# Mutations in an antibody Fv against a SnoaL-like domain protein

The target was a SnoaL-like domain protein from Marinomonas spartinae.

Target sequence: MQLTKRLEQILTDVLTSTIINKTQLAEYFTLDYQQWVDNKTLNFSDFVKHIQSLKAHLHHCEVSFDQMISEDNKVHSSHTVTAQTKAGENIKMKVVGLFIFAENKLQRTEELTCLLSGPNHEKNIGSR

Its site spanned helices bearing L11 to L15 and D46 to H57, several strands, and a loop around P119. The binder was an antibody Fv.

Starting sequence: VH: EVQLVESGGGLVQPGGSLRLSCAASGFTINSYVIHWVRQAPGKGLEWVASILLFFGLTSYADSVKGRFTISADTSKNTAYLQMNSLRAEDTAVYYCARSSFSIGLFGLYFDEMDYWGQGTLVTVSS VL: DIQMTQSPSSLSASVGDRVTITCRASQSTTSWVAWYQQKPGKAPKLLIYSTDNLESGVPSRFSGSRSGTDFTLTISSLQPEDFATYYCQQEPIAGEEYTFGQGTKVEIK

The predicted pose of the binder on its target:
């Protein structure tokens, strides 16, 4: 299986799905999954809570894949996410990250995000 | 230059109502999480409620759920705490505080409370 | 939800002492901790964010660290202005409430 295509599938399915629950996420992520995001670390159960909370407040979410490189069980990805909140606000963010697979499921992700438009975007603009 | 100024505290009887205000300056409340945190005399800090207007998100401590309502008015850059069915154990100094938040690919993450107001005293007593 | 158990509840120390305050999370899940200082009659002030990062303007004698579920605030050389109550707080996960430790009162001998 080409892991770059698997990653595209996972990110697209998770970000655009209207229903997200632990059983569905377990098809994409291992039960020992760990997420590192902007100096925060989450286990699978916490990640599920975070993604459910986020998705409950978004209308539209789209992902555009800018560049991907893979080796062995790892994918480095650069992608852009655009979304609209249910309150009508717009979000655009750039994501750069390392995505580590166990077979066809994500076991660990490490990502940095940069909010290009939306709340607090001046705080993120100018980050090195 | 970031400031939060609470007002509206006072003496109220059990079962009464009170509305607290948190006037913000130096930032736009729509772009931050606004919290109410209370401290009973001689006691520790207790989180009460939060609002993140950008997402339309509110949350409440179990001890106040159903009695308190957090809201905000972006035109006045002010957050509010409507307190109903007040009890003696609601007696406290009420602080408002702000925090930023982070949006990751898979989540919404709330940050620490970086600025606090000086508090407003609510006394619930017969 | 994660409970934060803070210890000790109070301590007395002399100027120049090394002081250590511990917060223990009730679960092994990884979270970030903030530390606040509160002086009598004042609002809390952020000292440490994301477990070990000093807030701007905070003296370098303050530091934060983590070992497993134990989070530690250290004051390397206690100063008279450090008389205060210190609170830890778990930085919340979306959909969870904010949780403060019970507080530690530091008294200068």
């Amino acid at each position: 299986m080409q892991l770059t295509k698997r990653l595209e599938q996972i990110l697209t399915d998770v970000l655009t799905s209207t229903i997200i629950n632990k059983t569905q996420l377990a098809e994409y992520f291992t039960l020992d999954y760990q997420q590192w995001v902007d100096n925060k670390t989450l286990n699978f159960s916490d990640f599920v809570k975070h993604i459910q909370s986020l998705k409950a407040h978004l209308h539209h979410c789209e992902v555009s894949f800018d560049q991907m490189i893979s080796e062995d069980n790892k994918v480095h990805s650069s992608h852009t996410v655009t979304a609209q909140t249910k309150a009508g606000e717009n979000i655009k963010m750039k994501v750069v990250g390392l995505f580590i697979f166990a077979e066809n499921k994500l076991q660990r992700t490490e990502e940095l995000t940069c909010l290009l438009s939306g709340p607090n975007h001046e705080k993120n603009i100018g980050s090195r | 230059e970031v400031q939060l100024v609470e007002s509206g505290g006072g003496l109220v009887q059990p079962g009464g109502s009170l509305r607290l205000s948190c006037a913000a300056s130096g930032f736009t409340i729509n772009s931050y999480v606004i919290h109410w945190v209370r401290q009973a005399p001689g006691k520790g800090l207790e989180w009460v409620a939060s609002i993140l207007l950008f997402f339309g998100l509110t949350s409440y401590a179990d001890s106040v759920k159903g009695r308190f309502t957090i809201s905000a008015d972006t035109s006045k850059n002010t957050a509010y705490l409507q307190m109903n069915s007040l009890r003696a154990e609601d007696t406290a100094v009420y602080y408002c505080a702000r925090s930023s938040f982070s949006i990751g690919l898979f989540g919404l993450y709330f940050d620490e409370m970086d600025y606090w107001g000086q508090g407003t005293l609510v006394t619930v007593s017969s | 939800d994660i409970q934060m158990t803070q210890s000790p509840s109070s301590l007395s120390a002399s100027v120049g002492d090394r002081v250590t305050i511990t917060c223990r999370a009730s679960q092994s899940t990884t979270s970030w901790v903030a530390w606040y200082q509160q002086k009598p009659g004042k609002a809390p002030k952020l000292l440490i964010y994301s477990t070990d990062n000093l807030e701007s303007g905070v003296p370098s004698r303050f530091s934060g660290s983590r070992s497993g579920t134990d989070f530690t605030l250290t004051i390397s050389s206690l100063q008279p202005e450090d008389f205060a109550t210190y609170y830890c707080q778990q930085e919340p996960i979306a959909g969870e409430e904010y949780t403060f430790g019970q507080g530690t009162k530091v008294e200068i001998k």

Binder residues are marked heavy or light, and unmarked residues belong to the target. Numbering is sequential along each chain. All structures and effects were computed, with each outcome decided by a prediction of the interface and not by experiment. Each design was made from, and compared with, the best so far, called the baseline.

## Heavy F101→K

Heavy F101, in CDR-H3, rested against P119. With lysine, the modelled interaction became much weaker, and the mutation was dropped. The complex could not be placed reliably, but a flexible, charged chain may have been a poor substitute for an aromatic ring against proline.

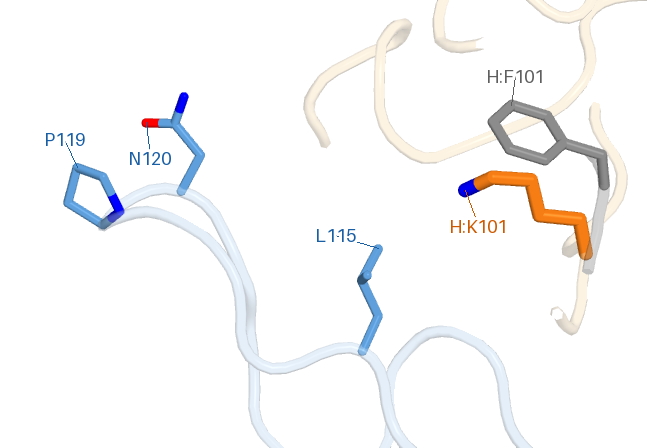
Heavy F101→K near L115, P119 and N120, with the old side chain gray, the new one orange and target residues blue. In every panel, a dashed line is a polar contact in that particular model; some don't hold up in repeat predictions, and the text doesn't count them.

## Heavy L57→I

In CDR-H2, heavy L57 lay against H57. The modelled interface improved with isoleucine, giving a new baseline. The same histidine remained its partner, so the β-branched shape may simply have fitted better. Elsewhere, heavy S31 and heavy S102 gained hydrogen bonds to N120 and D38, while heavy I103 lost one to T113.

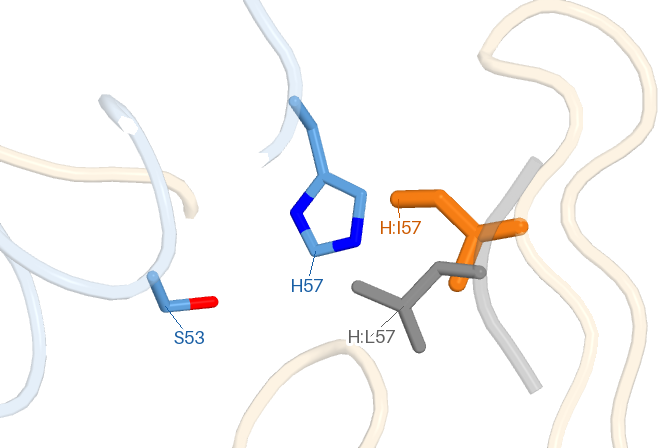
Heavy L57→I beside S53 and H57.

## Heavy S31→G

Heavy S31, in CDR-H1, touched N120 and hydrogen-bonded to its backbone. Removing the side chain was predicted to be beneficial, and glycine was carried forward. It bonded to N120 through its own backbone, an arrangement that its flexibility perhaps eased.

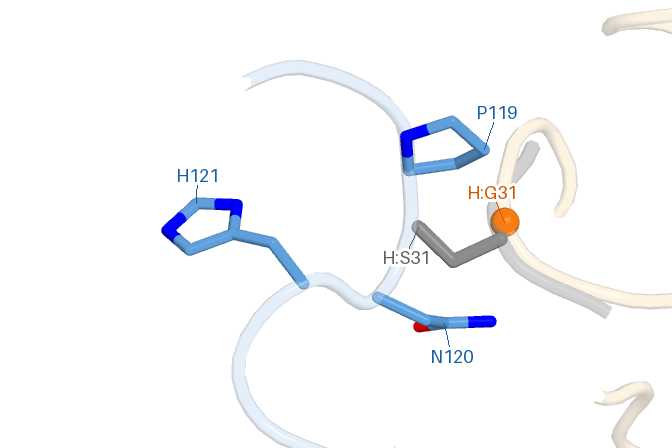
Heavy S31→G with P119, N120 and H121.

## Heavy F54→Q and heavy G104→H

Heavy F54, in CDR-H2, nestled among T85, E89, I91, G118 and P119, while heavy G104, in CDR-H3, only grazed V37, L54, M93, E111 and T113. The modelled interface deteriorated sharply, and neither mutation was kept. Histidine met V37 and hydrogen-bonded to E111 and T113, but glutamine retained only P119. Lost aromatic packing was a plausible cause, although the two effects were not separated.

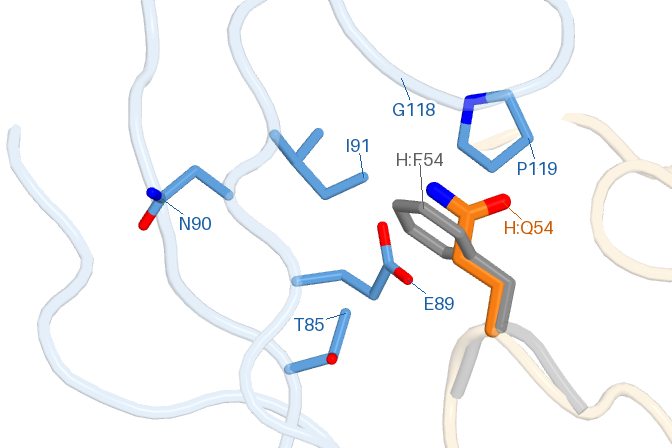
Heavy F54→Q among T85, E89, I91, G118 and P119.

## Heavy Y109→F

Heavy Y109, in CDR-H3, hydrogen-bonded to Q35 and contacted V37 and H50. Without its hydroxyl, the modelled interaction got weaker, so the baseline stood. Phenylalanine added contacts with K40 and L42 but could not bond to Q35, and heavy L105 lost its backbone bond to E111. In this background, the polar losses may have outweighed the extra packing.

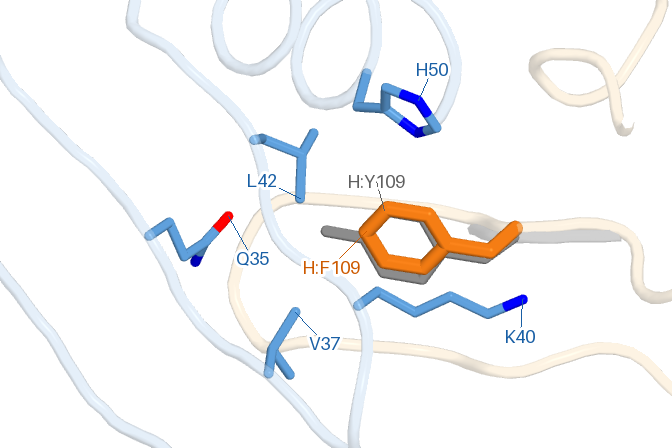
Heavy Y109→F with Q35, V37, K40, L42 and H50.

## Heavy F54→L and light I93→Y

The ring of heavy F54 bridged T85, E89 and I91 to G118 and P119, and light I93, in CDR-L3, touched H50. The pair was predicted to be strongly deleterious and was discarded. Tyrosine kept H50, reached L42 and hydrogen-bonded to D46. Leucine held the backbone bond to T85 but no longer packed against T85 or G118, and heavy F101 lost P119. Looser packing at this loop probably contributed, though the tyrosine may also have carried a cost.

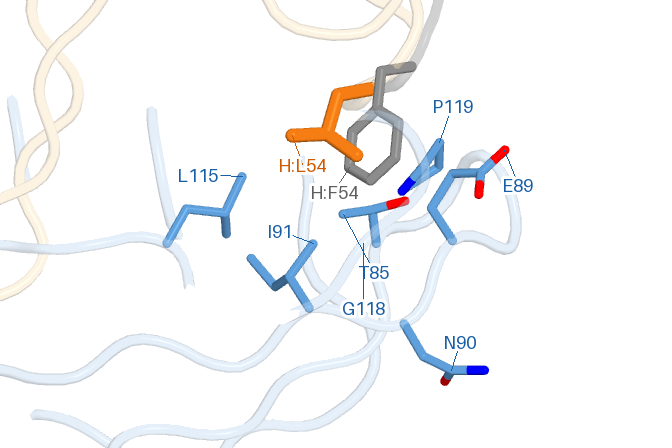
Heavy F54→L near T85, E89, I91, L115, G118 and P119.

## Heavy G104→T and heavy L105→Q

Heavy G104 made only glancing contacts, whereas its CDR-H3 neighbor heavy L105 sat among L11, L15, H79, V95 and F99, with a backbone bond to E111. Together the mutations made the modelled interaction stronger, and both entered the baseline. Threonine settled against V37, while glutamine kept V95 and hydrogen-bonded to H79 and E111. Elsewhere, heavy Y109 lost its bond to Q35. The gain could have come from filling space beside V37, satisfying polar groups in a largely hydrophobic pocket, or both.

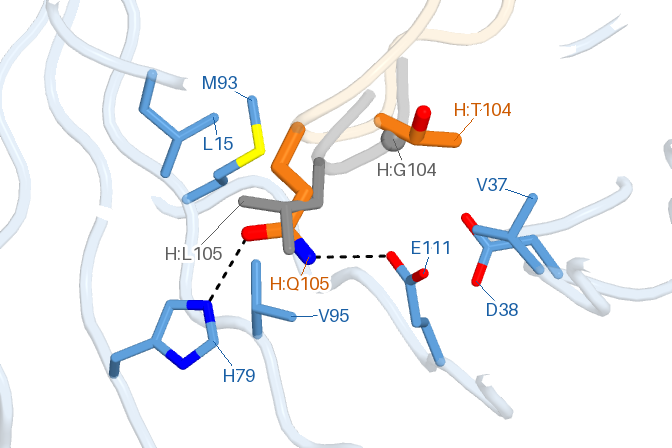
Heavy G104→T and heavy L105→Q with L15, V37, H79, V95 and E111.

## Heavy F54→L

Heavy F54, still between the T85 to I91 segment and the P119 loop, was now mutated alone. The modelled interface deteriorated, and phenylalanine stayed. Leucine preserved E89, P119 and the backbone bond to T85, but gave up packing with T85, I91 and G118. This suggested that the patch needed the breadth of a ring as well as hydrophobicity.

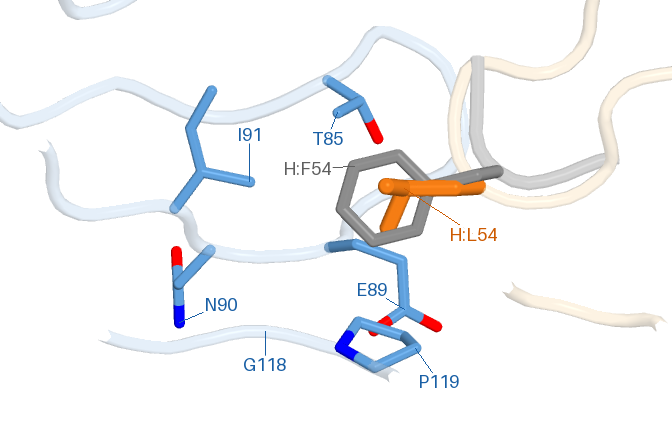
Heavy F54→L among T85, E89, I91, G118 and P119.

## Light W32→D

Light W32, in CDR-L1, leaned on K40. Aspartate was predicted to be neutral and was not adopted. It formed no lasting contact, even with the oppositely charged lysine, which implied that the tryptophan had contributed little.

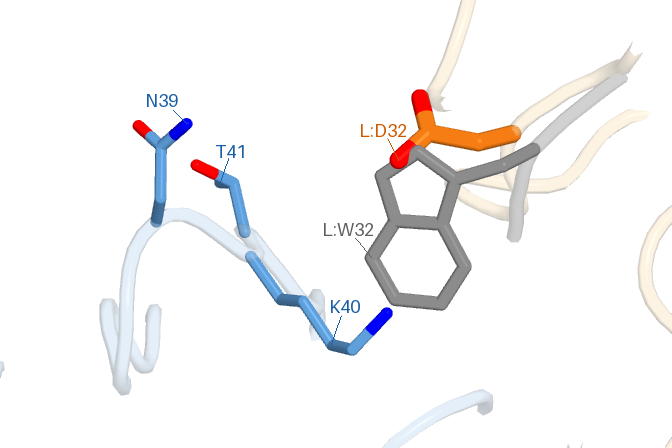
Light W32→D beside N39, K40 and T41.

## Heavy Y109→F and light A94→P

Heavy Y109 now lay against K40, L42 and H50, and light A94, in CDR-L3, made a backbone hydrogen bond to S53. The modelled interface improved, and both mutations were retained. The new residues kept those contacts, while heavy L108 gained a backbone bond to H50 and light T30 reached N43. With the Q35 bond already gone, the hydroxyl may have become dispensable, and proline may have stiffened its loop. Neither mutation was tested alone on this baseline.

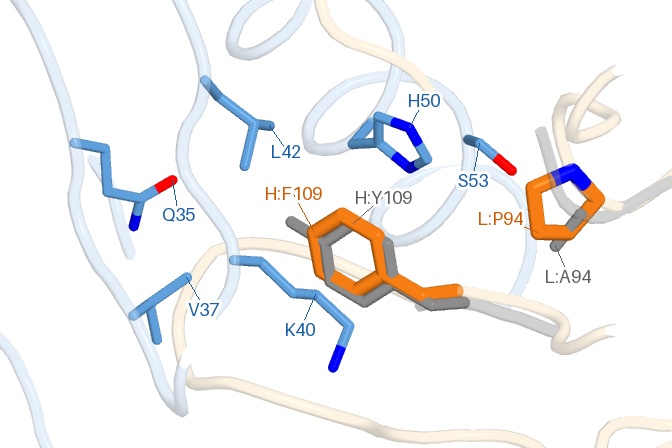
Heavy Y109→F and light A94→P with Q35, K40, L42, H50 and S53.

## Heavy F55→N and light P94→E

Heavy F55, in CDR-H2, contacted L54, H57, T85 and I91, while the backbone of light P94 bonded to S53. A far weaker modelled interaction followed, leaving the baseline in place. Glutamate still hydrogen-bonded to S53, but asparagine merely brushed H57. The binder shifted, and heavy F54 lost E89, G118 and its bond to T85. Removing an aromatic anchor, releasing the proline's constraint, or both could have been responsible.

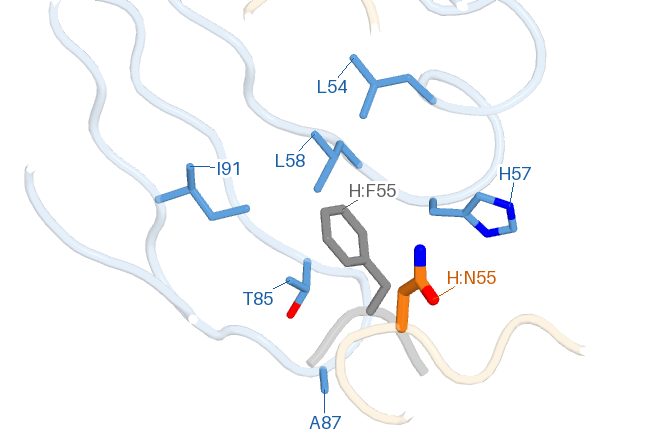
Heavy F55→N near L54, H57, T85 and I91.

## Heavy S100→E

Heavy S100, in CDR-H3, scarcely reached R128. Glutamate left the modelled interaction about as strong and was not kept. No salt bridge or other stable contact formed, suggesting that a nearby opposite charge was not enough.

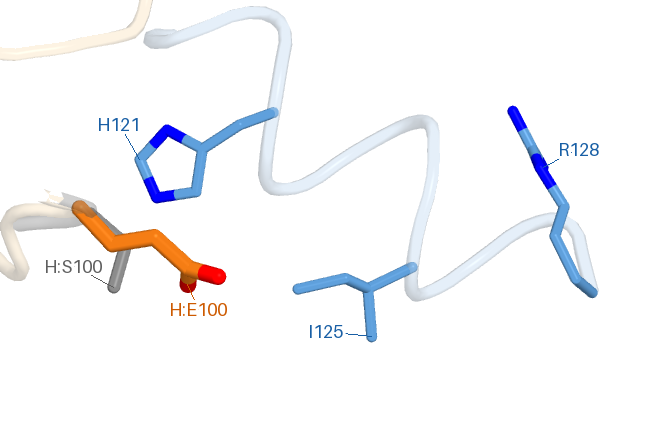
Heavy S100→E with H121, I125 and R128.

## Heavy S100→P

The same heavy S100, at the margin of R128, was changed to proline. The prediction was neutral, and serine remained. Proline made no persistent contact with the target, consistent with a tolerant, peripheral position.

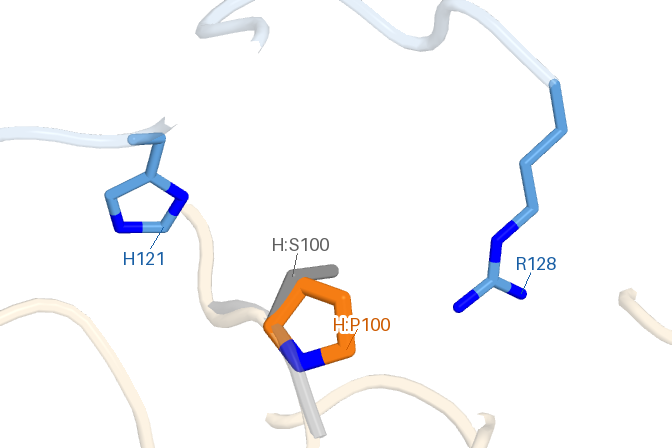
Heavy S100→P with H121 and R128.

## Heavy Y32→W and heavy F101→D

Heavy Y32, in CDR-H1, hydrogen-bonded to E122, and heavy F101 lay against P119 and H121. This combination was predicted to be deleterious and was set aside. Tryptophan traded the E122 bond for contact with H121, while aspartate touched P119 and made a backbone bond to H121. Heavy F54 also lost its bond to T85. As with lysine, a charge may have suited heavy position 101 poorly, but either mutation could have caused the decline.

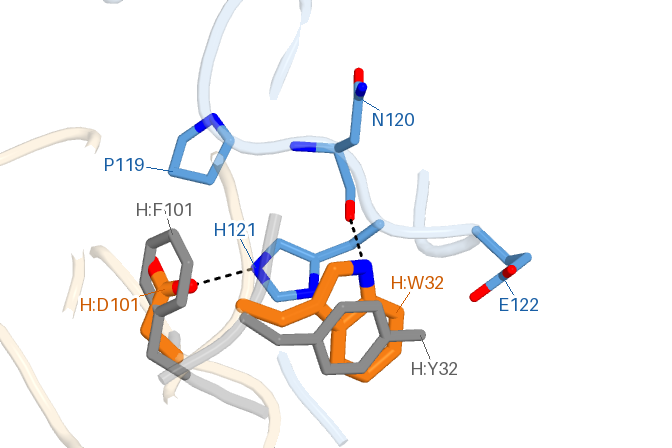
Heavy Y32→W and heavy F101→D along P119, N120, H121 and E122.

## Heavy N30→R

Heavy N30, in CDR-H1, made faint contact with E89. The modelled interface was neither better nor worse with arginine, so the baseline was unchanged. A salt bridge to E89 did form, perhaps offset by the cost of desolvating the charges or by heavy F101 losing H121.

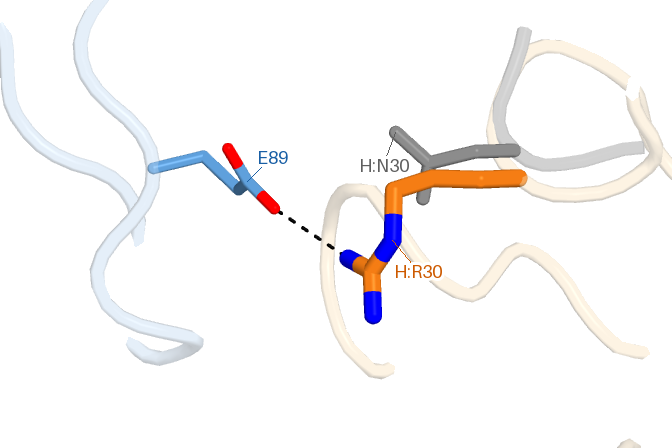
Heavy N30→R beside E89.

## The final design and the target's preferences

The best design carried heavy S31→G, heavy L57→I, heavy G104→T, heavy L105→Q, heavy Y109→F and light A94→P. Its interface was confidently predicted, and its modelled interaction was much stronger than that of the starting Fv.

Final sequence: VH: EVQLVESGGGLVQPGGSLRLSCAASGFTINGYVIHWVRQAPGKGLEWVASILLFFGITSYADSVKGRFTISADTSKNTAYLQMNSLRAEDTAVYYCARSSFSITQFGLFFDEMDYWGQGTLVTVSS VL: DIQMTQSPSSLSASVGDRVTITCRASQSTTSWVAWYQQKPGKAPKLLIYSTDNLESGVPSRFSGSRSGTDFTLTISSLQPEDFATYYCQQEPIPGEEYTFGQGTKVEIK

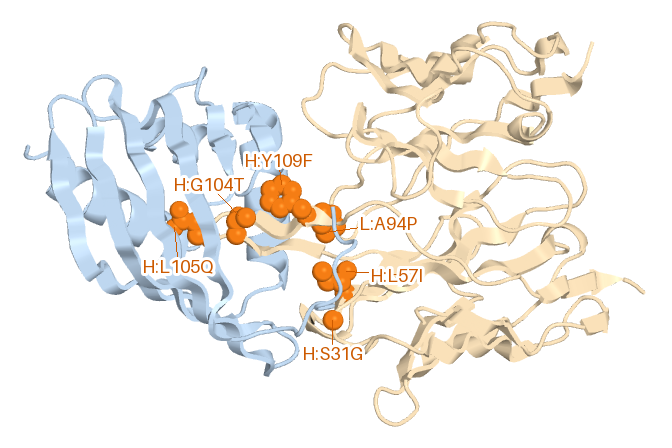
The final complex, with the target pale blue, the binder pale orange and side chains that differ from the start as orange spheres.

The predictions favored aromatic rings at heavy 54 and heavy 101 against the P119 loop, and probably at heavy 55 between H57 and I91. They also favored glycine at heavy 31, isoleucine at heavy 57, and heavy T104 paired with heavy Q105, which combined packing against V37 with hydrogen bonds to H79 and E111. Heavy F106 and heavy L108 supplied hydrophobic contacts with the helices, although neither was varied. Phenylalanine at heavy 109 was favored alongside light P94, but not alone when it displaced a tyrosine bonded to Q35.

The predictions argued against replacing the rings at heavy 54, heavy 55 and heavy 101 with smaller, polar or charged side chains. They gave no reason to add charges at heavy 30, heavy 100 or light 32, even where a salt bridge formed.